# Tuning a nanobody against a TonB C-terminal domain-containing protein

A lone tryptophan stands out at this binding site, in a loop on a surface crowded with charged residues. It belongs to our target, a TonB C-terminal domain-containing protein from Bacteroidota, and our binder is a nanobody. All structures and binding outcomes here are computed rather than measured.

Target: MKKLLLICLILASAGSSFAQKKKRILIESADQVITEAVKELDEEVQGPEGKIYIFMQEYSITGKFTFDITIHEKGYVATVFVVENDGGSIQSQNRLKDFIKDYRFWFKTPKGKDYKFQYVFNFN

Starting nanobody: DVQLVESGGGLVHPGGSLRLSCAASGRTDDINAMGWFRQAPGKDREFVAAIILYTGRTYYADSVQGRFTISRDNDKNSVYLQMNSLKPEDTAVYYCAADERYNLIRDPDDADYWGRGTQVTVSS

Modelled complex:
């Protein structure tokens, strides 16, 4: 999200704001990839501005979903496997699964290496 | 840091066809999705179509479903909008948009980059 123009207007009026920087860095360590992936998903499920939160509200998705997520090169999601669905409809499950399949993390990962982790989406 | 250049707009009769192109340059590795919005005189900018560059999954506004087709050429960092069965209500400025996350489906305010737009006019 680009806020540079807004920041310039704020600075001209009286106060100061800071430009957002959007740069993907390369992360190779499995522990660091998983830590950053979980941190990012935790942020995106929080309202009112998280992208996953907004998606869930738009489609009225409820339930608790446990997915195994594989991160492929350049931060892309390669696969999503549904481990458990507690209380969600199948339509909700498939919508969330497709959303996560299209997701790209704010970091890059090297070619030829996959990073797997489990994540619980709790929308009760 | 990403530039988008649209082409292919013009004047056509109802029932006609046009193909819009959008070429991206610059930091294109950071782009996850590309798509099209349009703005008719006196109206808000509205979503038309989007494609996720990694998966190829496409999304369409209800008003264009079945008439418009979005496609990609990742080697050329380009997306295309084939518009068939054009109607006078399709008259608008069409803007290419790009996003570093999964934002383009719903909210034009979340798109990270915009082209300058290309005029499409459908008139008898």
């Amino acid at each position: 999200m680009k806020k540079l123009l807004l920041i310039c207007l704020i600075l001209a009026s009286a106060g100061s704001s800071f430009a957002q920087k959007k740069k993907r860095i390369l992360i190779e360590s499995a522990d660091q990839v998983i830590t950053e992936a979980v941190k990012e998903l935790d942020e995106e499920v929080q309202g009112p501005e998280g992208k996953i939160y907004i998606f869930m509200q738009e489609y009225s998705i409820t339930g608790k979903f446990t997915f195994d997520i594989t991160i492929h090169e350049k931060g892309y999601v390669a696969t999503v496997f549904v481990v458990e669905n507690d209380g969600g409809s199948i339509q909700s499950q498939n919508r969330l699964k497709d959303f996560i399949k299209d997701y790209r993390f704010w970091f890059k990962t090297p070619k030829g290496k996959d990073y797997k982790f489990q994540y619980v989406f709790n929308f009760n | 840091d990403v530039q988008l250049v649209e082409s292919g707009g013009g004047l056509v009769h109802p029932g006609g066809s046009l193909r819009l192109s959008c070429a991206a340059s610059g930091r294109t590795d950071d782009i996850n999705a590309m798509g099209w919005f349009r703005q008719a005189p006196g109206k808000d900018r509205e979503f038309v179509a989007a494609i996720i560059l990694y998966t190829g999954r496409t999304y369409y506004a209800d008003s264009v479903q079945g008439r418009f087709t979005i496609s990609r050429d990742n080697d050329k960092n380009s997306v295309y909008l084939q518009m068939n069965s054009l109607k006078p209500e399709d008259t608008a400025v069409y803007y290419c948009a790009a996003d570093e996350r999964y934002n383009l489906i719903r909210d034009p305010d979340d798109a990270d980059y915009w082209g300058r737009g290309t005029q499409v006019t459908v008139s008898s």

Numbering runs sequentially along each chain, with no antibody scheme. That tryptophan is the target's W106. Each step makes substitutions in the working design, meaning the best nanobody so far, and is compared with it.

## Step 1: T55H

In CDR2, the binder's T55 hydrogen-bonds to the target's D102 and rests against it.

Q: Might T55H be expected to bind more poorly?

A: No, it is predicted to bind better, and it joins the working design. H55 hydrogen-bonds to the backbone of target V77 and K101 and packs on A78 and K101, while binder R101 gains a backbone hydrogen bond with target R104. The longer ring probably helps by bridging a strand and a helix.

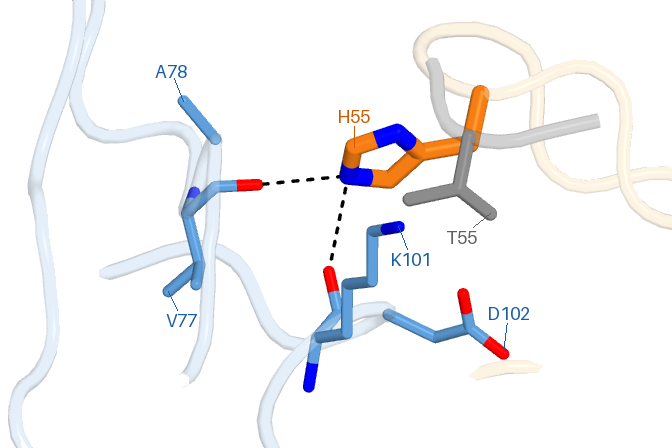
T55H near target V77, A78, K101 and D102, with the old side chain gray, the new one orange and target residues blue. In every panel, a dashed line is a polar contact in that particular model; the description keeps to bonds found in a majority of the models.

## Step 2: N32M

The binder's N32, in CDR1, hydrogen-bonds to the backbone of target D102 and leans on R104.

Q: Where does N32M stand against the working design?

A: Far behind in predicted binding, with no reliable pose. Methionine's side chain cannot donate that hydrogen bond, which may explain the loss.

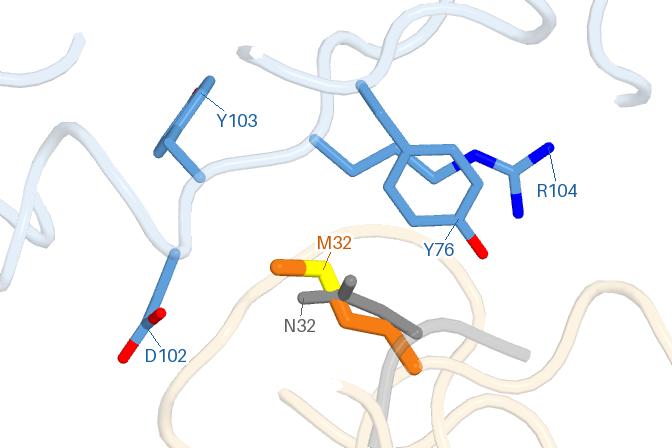
N32M near target Y76, D102, Y103 and R104.

## Step 3: Y54L/Y102K

Binder Y54, in CDR2, lies against target Y76. Binder Y102, in CDR3, hydrogen-bonds to target E44 and packs on K51, F99 and Y103.

Q: Is Y54L/Y102K likely to hurt the interaction?

A: Yes, severely: the prediction finds no convincing pose. Both aromatic rings are gone, and the new lysine could be repelled by target K51, but either substitution might be responsible.

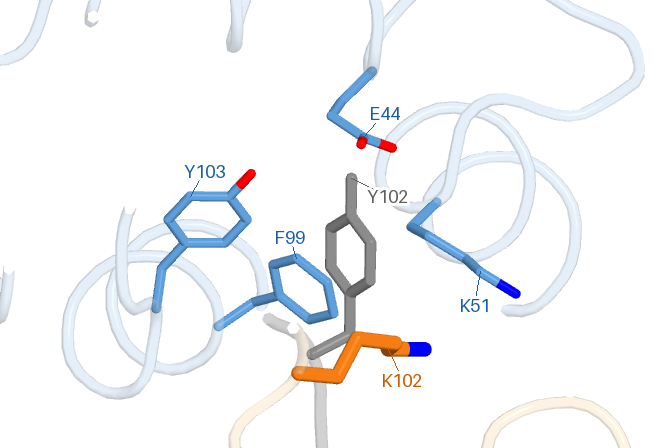
Y102K near target E44, K51, F99 and Y103.

## Step 4: N32H/R106W

Binder N32 touches target R104 and bonds to the D102 backbone. In CDR3, binder R106 forms a salt bridge with target E58.

Q: Is N32H/R106W predicted to be a stronger binder?

A: No, a weaker one, and the pose shifts. H32 keeps the backbone bond and packs on target Y76 and R104, while the new tryptophan meets target F55 and F99. Elsewhere, contacts with target R24, R104 and W106 are reshuffled or lost. The added packing may not repay the missing salt bridge, though the substitutions cannot be judged separately.

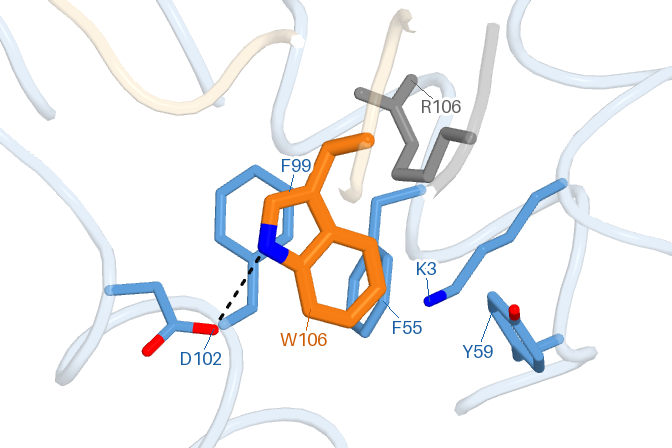
R106W near target F55, Y59 and F99, with the old binder laid onto the new pose.

## Step 5: I52V

The binder's I52, in CDR2, sits against target D102.

Q: Should we expect poorer binding from I52V?

A: No, the prediction improves, so V52 is carried forward. Valine still touches target D102, and binder R101 loses its backbone bond to target R104. These contacts do not explain the gain, though less greasy bulk beside an aspartate may help.

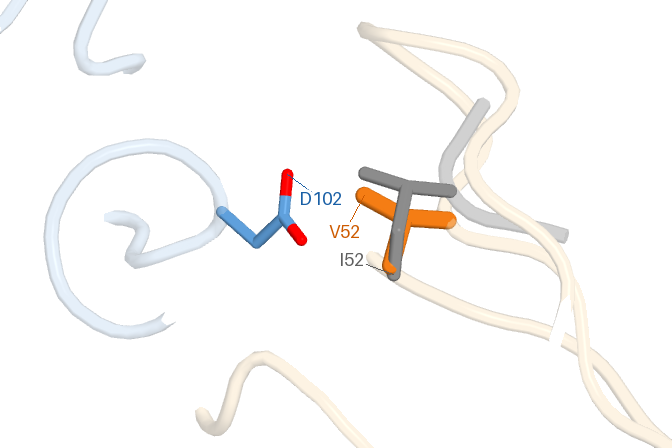
I52V beside target D102.

## Step 6: R57K

Binder R57, in CDR2, packs against target D98 and D102 and forms salt bridges with both, despite the nearby positive K101.

Q: How does R57K compare with the working design?

A: Its predicted binding falls far behind, without a dependable pose. Lysine keeps the charge, so arginine's broad guanidinium group is probably what spans the two aspartates.

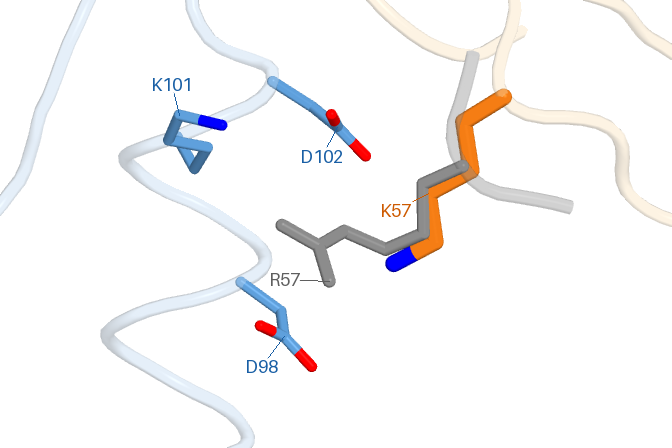
R57K near target D98, K101 and D102.

## Step 7: D29W/N32R

In CDR1, binder D29 forms a salt bridge with target K74 and a hydrogen bond from its backbone to R104. Binder N32 also rests on target R104.

Q: Is D29W/N32R likely to harm binding?

A: Yes, a large loss is predicted, and no clear pose emerges. Together they add bulk and positive charge beside a basic patch, a plausible cause that cannot be pinned on either alone.

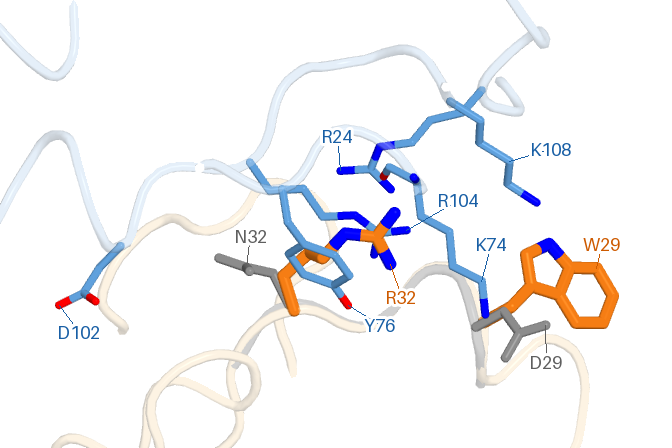
D29W/N32R laid onto the earlier pose, near target R24, K74, D102 and R104.

## Step 8: N103G

The binder's N103, in CDR3, only grazes target D102.

Q: Is N103G expected to bind more strongly?

A: Yes, and it enters the working design. Glycine makes just as little contact, but binder Y54 now also reaches target H72 and A78, and binder R101 regains its backbone bond with target R104. Removing the side chain may let the loops settle more closely.

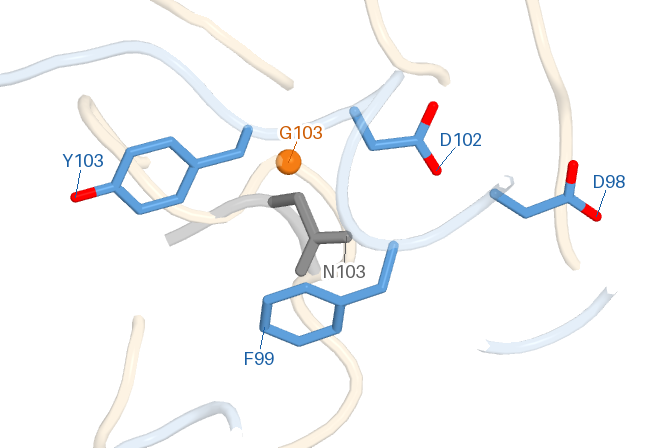
N103G near target D98, F99, D102 and Y103.

## Step 9: N32H/Y54L

Binder N32 bonds to the target's D102 backbone and touches R104. Binder Y54 now covers target H72, Y76 and A78.

Q: Might N32H/Y54L be expected to bind more poorly?

A: Yes, far more poorly, with no trustworthy pose. A design with H32 still docks in step 4, which casts suspicion on the leucine, but neither substitution is tested alone.

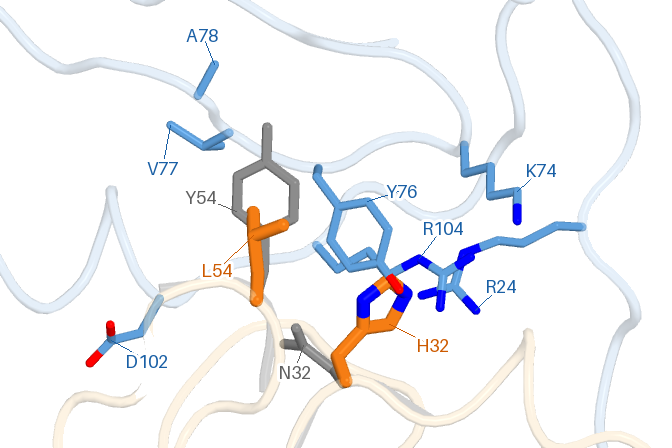
N32H/Y54L laid onto the earlier pose, near target Y76, A78, D102 and R104.

## Step 10: V52G/E100R

Binder V52 touches target D102. In CDR3, binder E100 packs on target W106 and hydrogen-bonds through its backbone to R24.

Q: Where does V52G/E100R stand against the working design?

A: Ahead in predicted binding, so both substitutions are kept. G52 has no steady contact. R100 retains the glutamate's contacts, packs on target K21 and hydrogen-bonds to the K22 backbone. Binder D29 loses target K74, and binder Y54 loses H72. Arginine's reach may outweigh its like charge near target R24, although the glycine could share the credit.

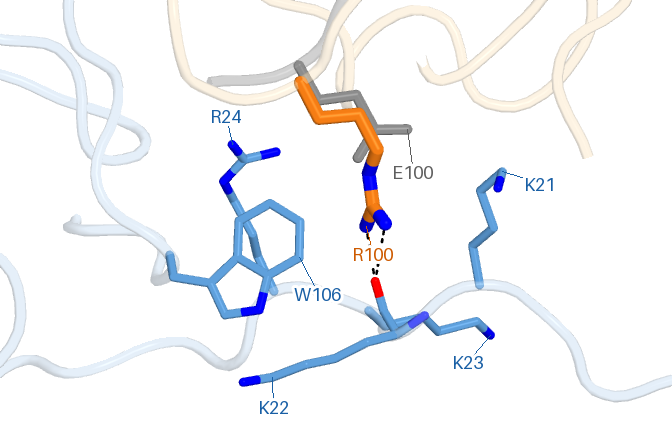
E100R near target K21, K22, K23, R24 and W106.

## Step 11: R101I

Binder R101, in CDR3, forms salt bridges with target E40 and E44, hydrogen-bonds to Y103, pairs backbones with R104 and lies against W106.

Q: Is R101I likely to hurt the interaction?

A: Yes, the predicted damage is large, leaving no reliable pose. Short, uncharged isoleucine presumably leaves the glutamates without their partner.

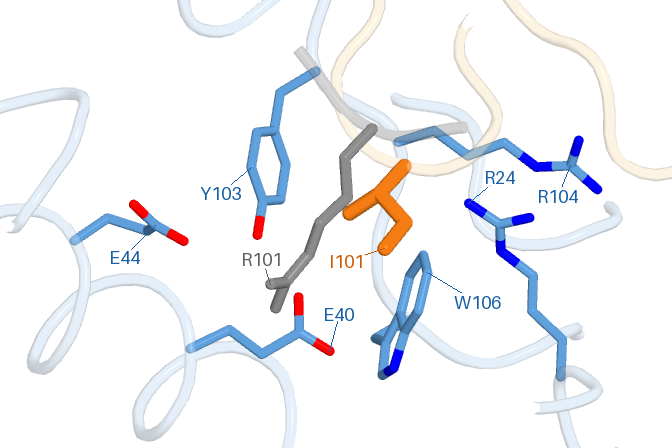
R101I laid onto the earlier pose, near target E40, E44, Y103 and W106.

## Step 12: Y54P

The binder's Y54 currently packs on target Y76 and A78.

Q: Is Y54P a stronger binder in the prediction?

A: No, it is weaker. Proline holds on to target Y76 but loses A78. Its small ring probably covers too little of the strand, and it also constrains the CDR2 backbone.

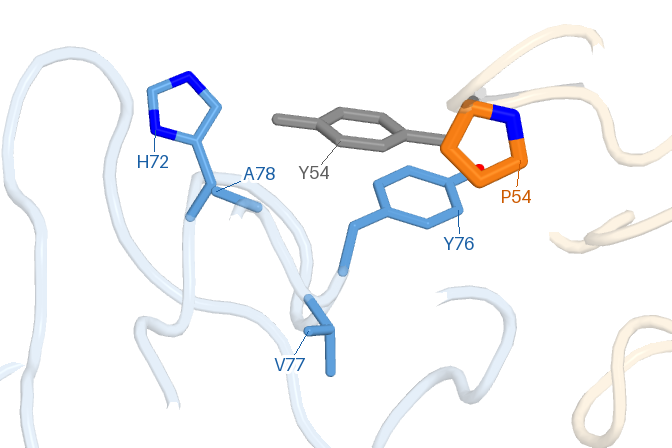
Y54P near target H72, Y76, V77 and A78.

## Step 13: R100H

Binder R100 packs on target K21 and W106, bonds to the K22 backbone and uses its own backbone to bond to R24.

Q: Should we expect poorer binding from R100H?

A: Yes, much poorer binding is predicted. Histidine keeps target R24 and W106 but misses K21 and K22, and binder Y113 also loses target K21. Shorter reach is a likely factor, though it hardly explains so large a drop, since the earlier glutamate makes the same contacts as histidine.

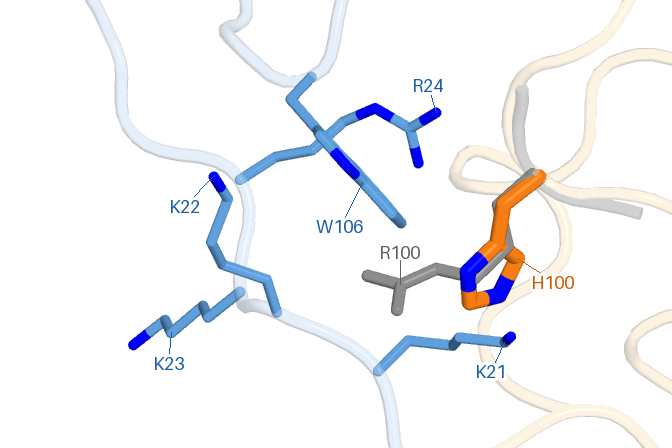
R100H near target K21, K22, R24 and W106.

## Step 14: R100F

Binder R100 again starts out linking target W106 with K21, K22 and R24.

Q: How does R100F compare with the working design?

A: It trails far behind in predicted binding and finds no convincing pose. Phenylalanine cannot hydrogen-bond to the target's K22 backbone. Taken with histidine, this suggests that a rigid ring fits here less well than a flexible, polar chain.

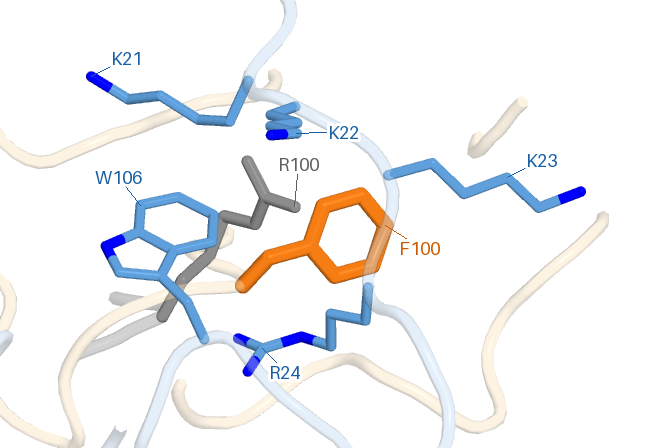
R100F near target K21, K22, R24 and W106.

## Step 15: D30Y/Y54L

Binder D30, in CDR1, holds target R24 through a salt bridge and a backbone hydrogen bond. Binder Y54 rests on target Y76 and A78.

Q: Is D30Y/Y54L likely to harm binding?

A: Yes, greatly, and the predicted pose becomes uncertain. Tyrosine cannot replace the salt bridge, but every design with L54 has fared this way, so the share due to D30Y is unknown.

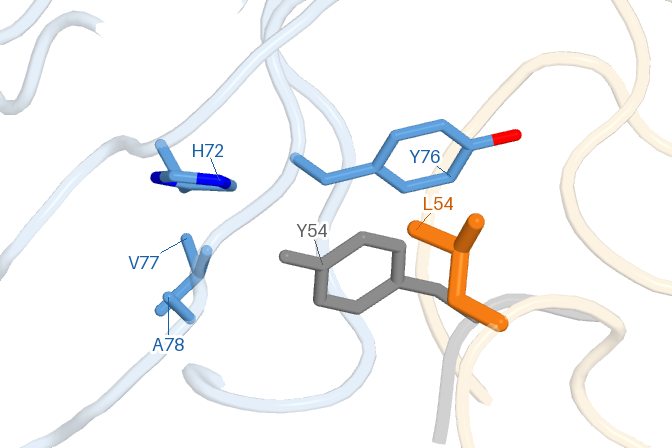
Y54L laid onto the earlier pose, near target H72, Y76, V77 and A78.

## Step 16: Y113R

At the end of CDR3, binder Y113 packs on target K21.

Q: Is Y113R expected to bind more strongly?

A: No, weaker binding is predicted. R113 only brushes target Q20. Binder R100 loses target K21 and binder Y54 loses A78, while binder L104 gains target F55. A neutral ring probably suits the lysine better than another positive charge does.

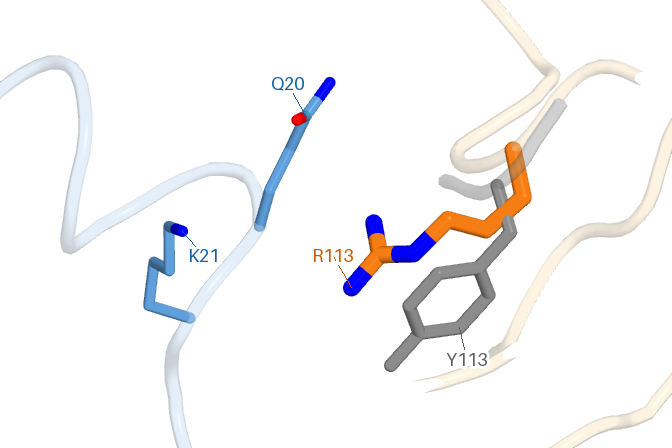
Y113R near target Q20 and K21.

## Step 17: Y54V/R57Y

Binder Y54 touches target Y76 and A78, and binder R57 forms salt bridges with target D98 and D102.

Q: Might Y54V/R57Y be expected to bind more poorly?

A: Yes, far more poorly, with no dependable pose. CDR2 gives up both a broad packing surface and a charge facing the aspartates. Earlier single substitutions suggest that either loss could matter.

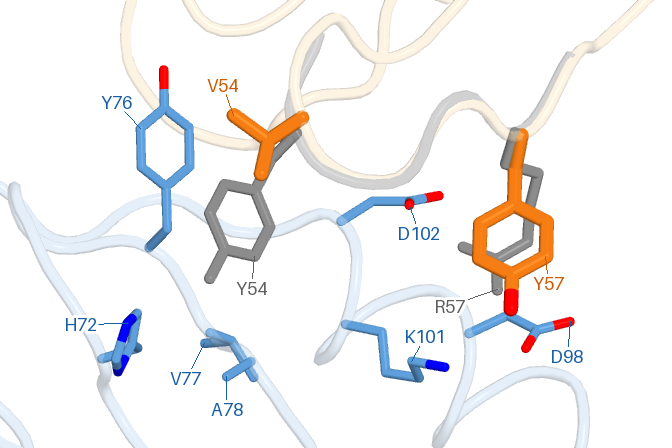
Y54V/R57Y laid onto the earlier pose, near target Y76, A78, D98 and D102.

## Step 18: R101F

Binder R101 ties target E40 and E44 to Y103, R104 and W106.

Q: Where does R101F stand against the working design?

A: Far behind in predicted binding, with no clear pose. A ring might pack on target W106, but like isoleucine it offers the glutamates nothing, so lost polar contacts are the likely common cause.

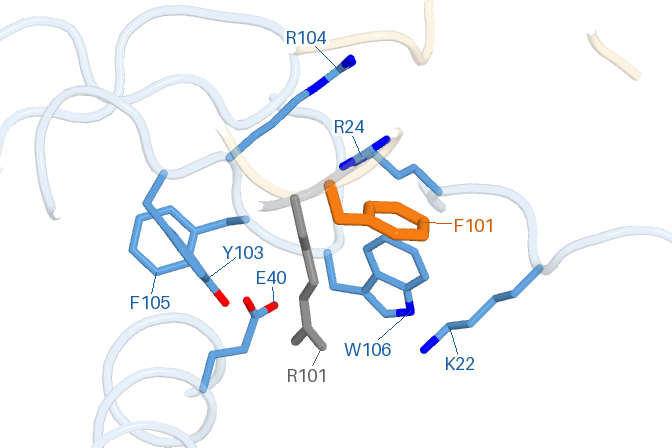
R101F laid onto the earlier pose, near target E40, Y103, R104 and W106.

## What this target wants

The best design comes from step 10 and carries I52G/T55H/E100R/N103G. It is predicted to bind far better than the starting nanobody, with a confidently modelled interface.

Final nanobody: DVQLVESGGGLVHPGGSLRLSCAASGRTDDINAMGWFRQAPGKDREFVAAIGLYHGRTYYADSVQGRFTISRDNDKNSVYLQMNSLKPEDTAVYYCAADRRYGLIRDPDDADYWGRGTQVTVSS

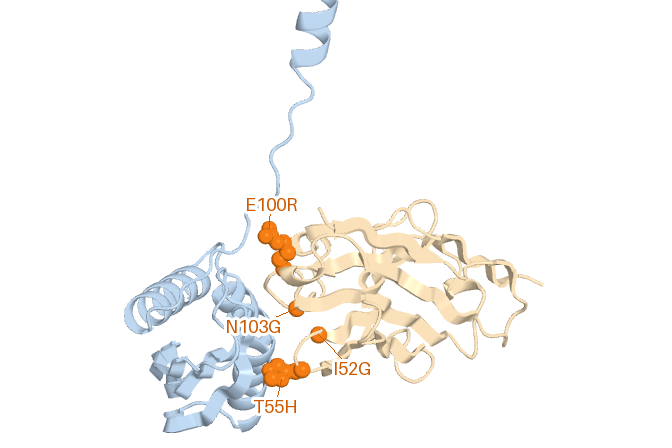
The final complex, with the target pale blue, the binder pale orange and side chains that differ from the start as orange spheres.

The predictions favor arginine at binder positions 101, facing target E40 and E44, and 57, facing D98 and D102. At binder position 100, they favor another arginine, reaching past target W106 to the K22 backbone. They also favor N32 and H55, which hydrogen-bond to the target's backbone, and tyrosines at binder positions 54 and 113, which cover target Y76 and A78, and K21, respectively. Small residues suit binder positions 52 and 103.

Binder D30, Y102 and R106 meet target R24, E44 and E58, respectively, and look worth keeping, though each is only replaced as part of a pair. Overall, the predictions argue against hydrophobic replacements at the polar anchors, rings at binder position 100, shrinking Y54, and treating lysine as a stand-in for R57.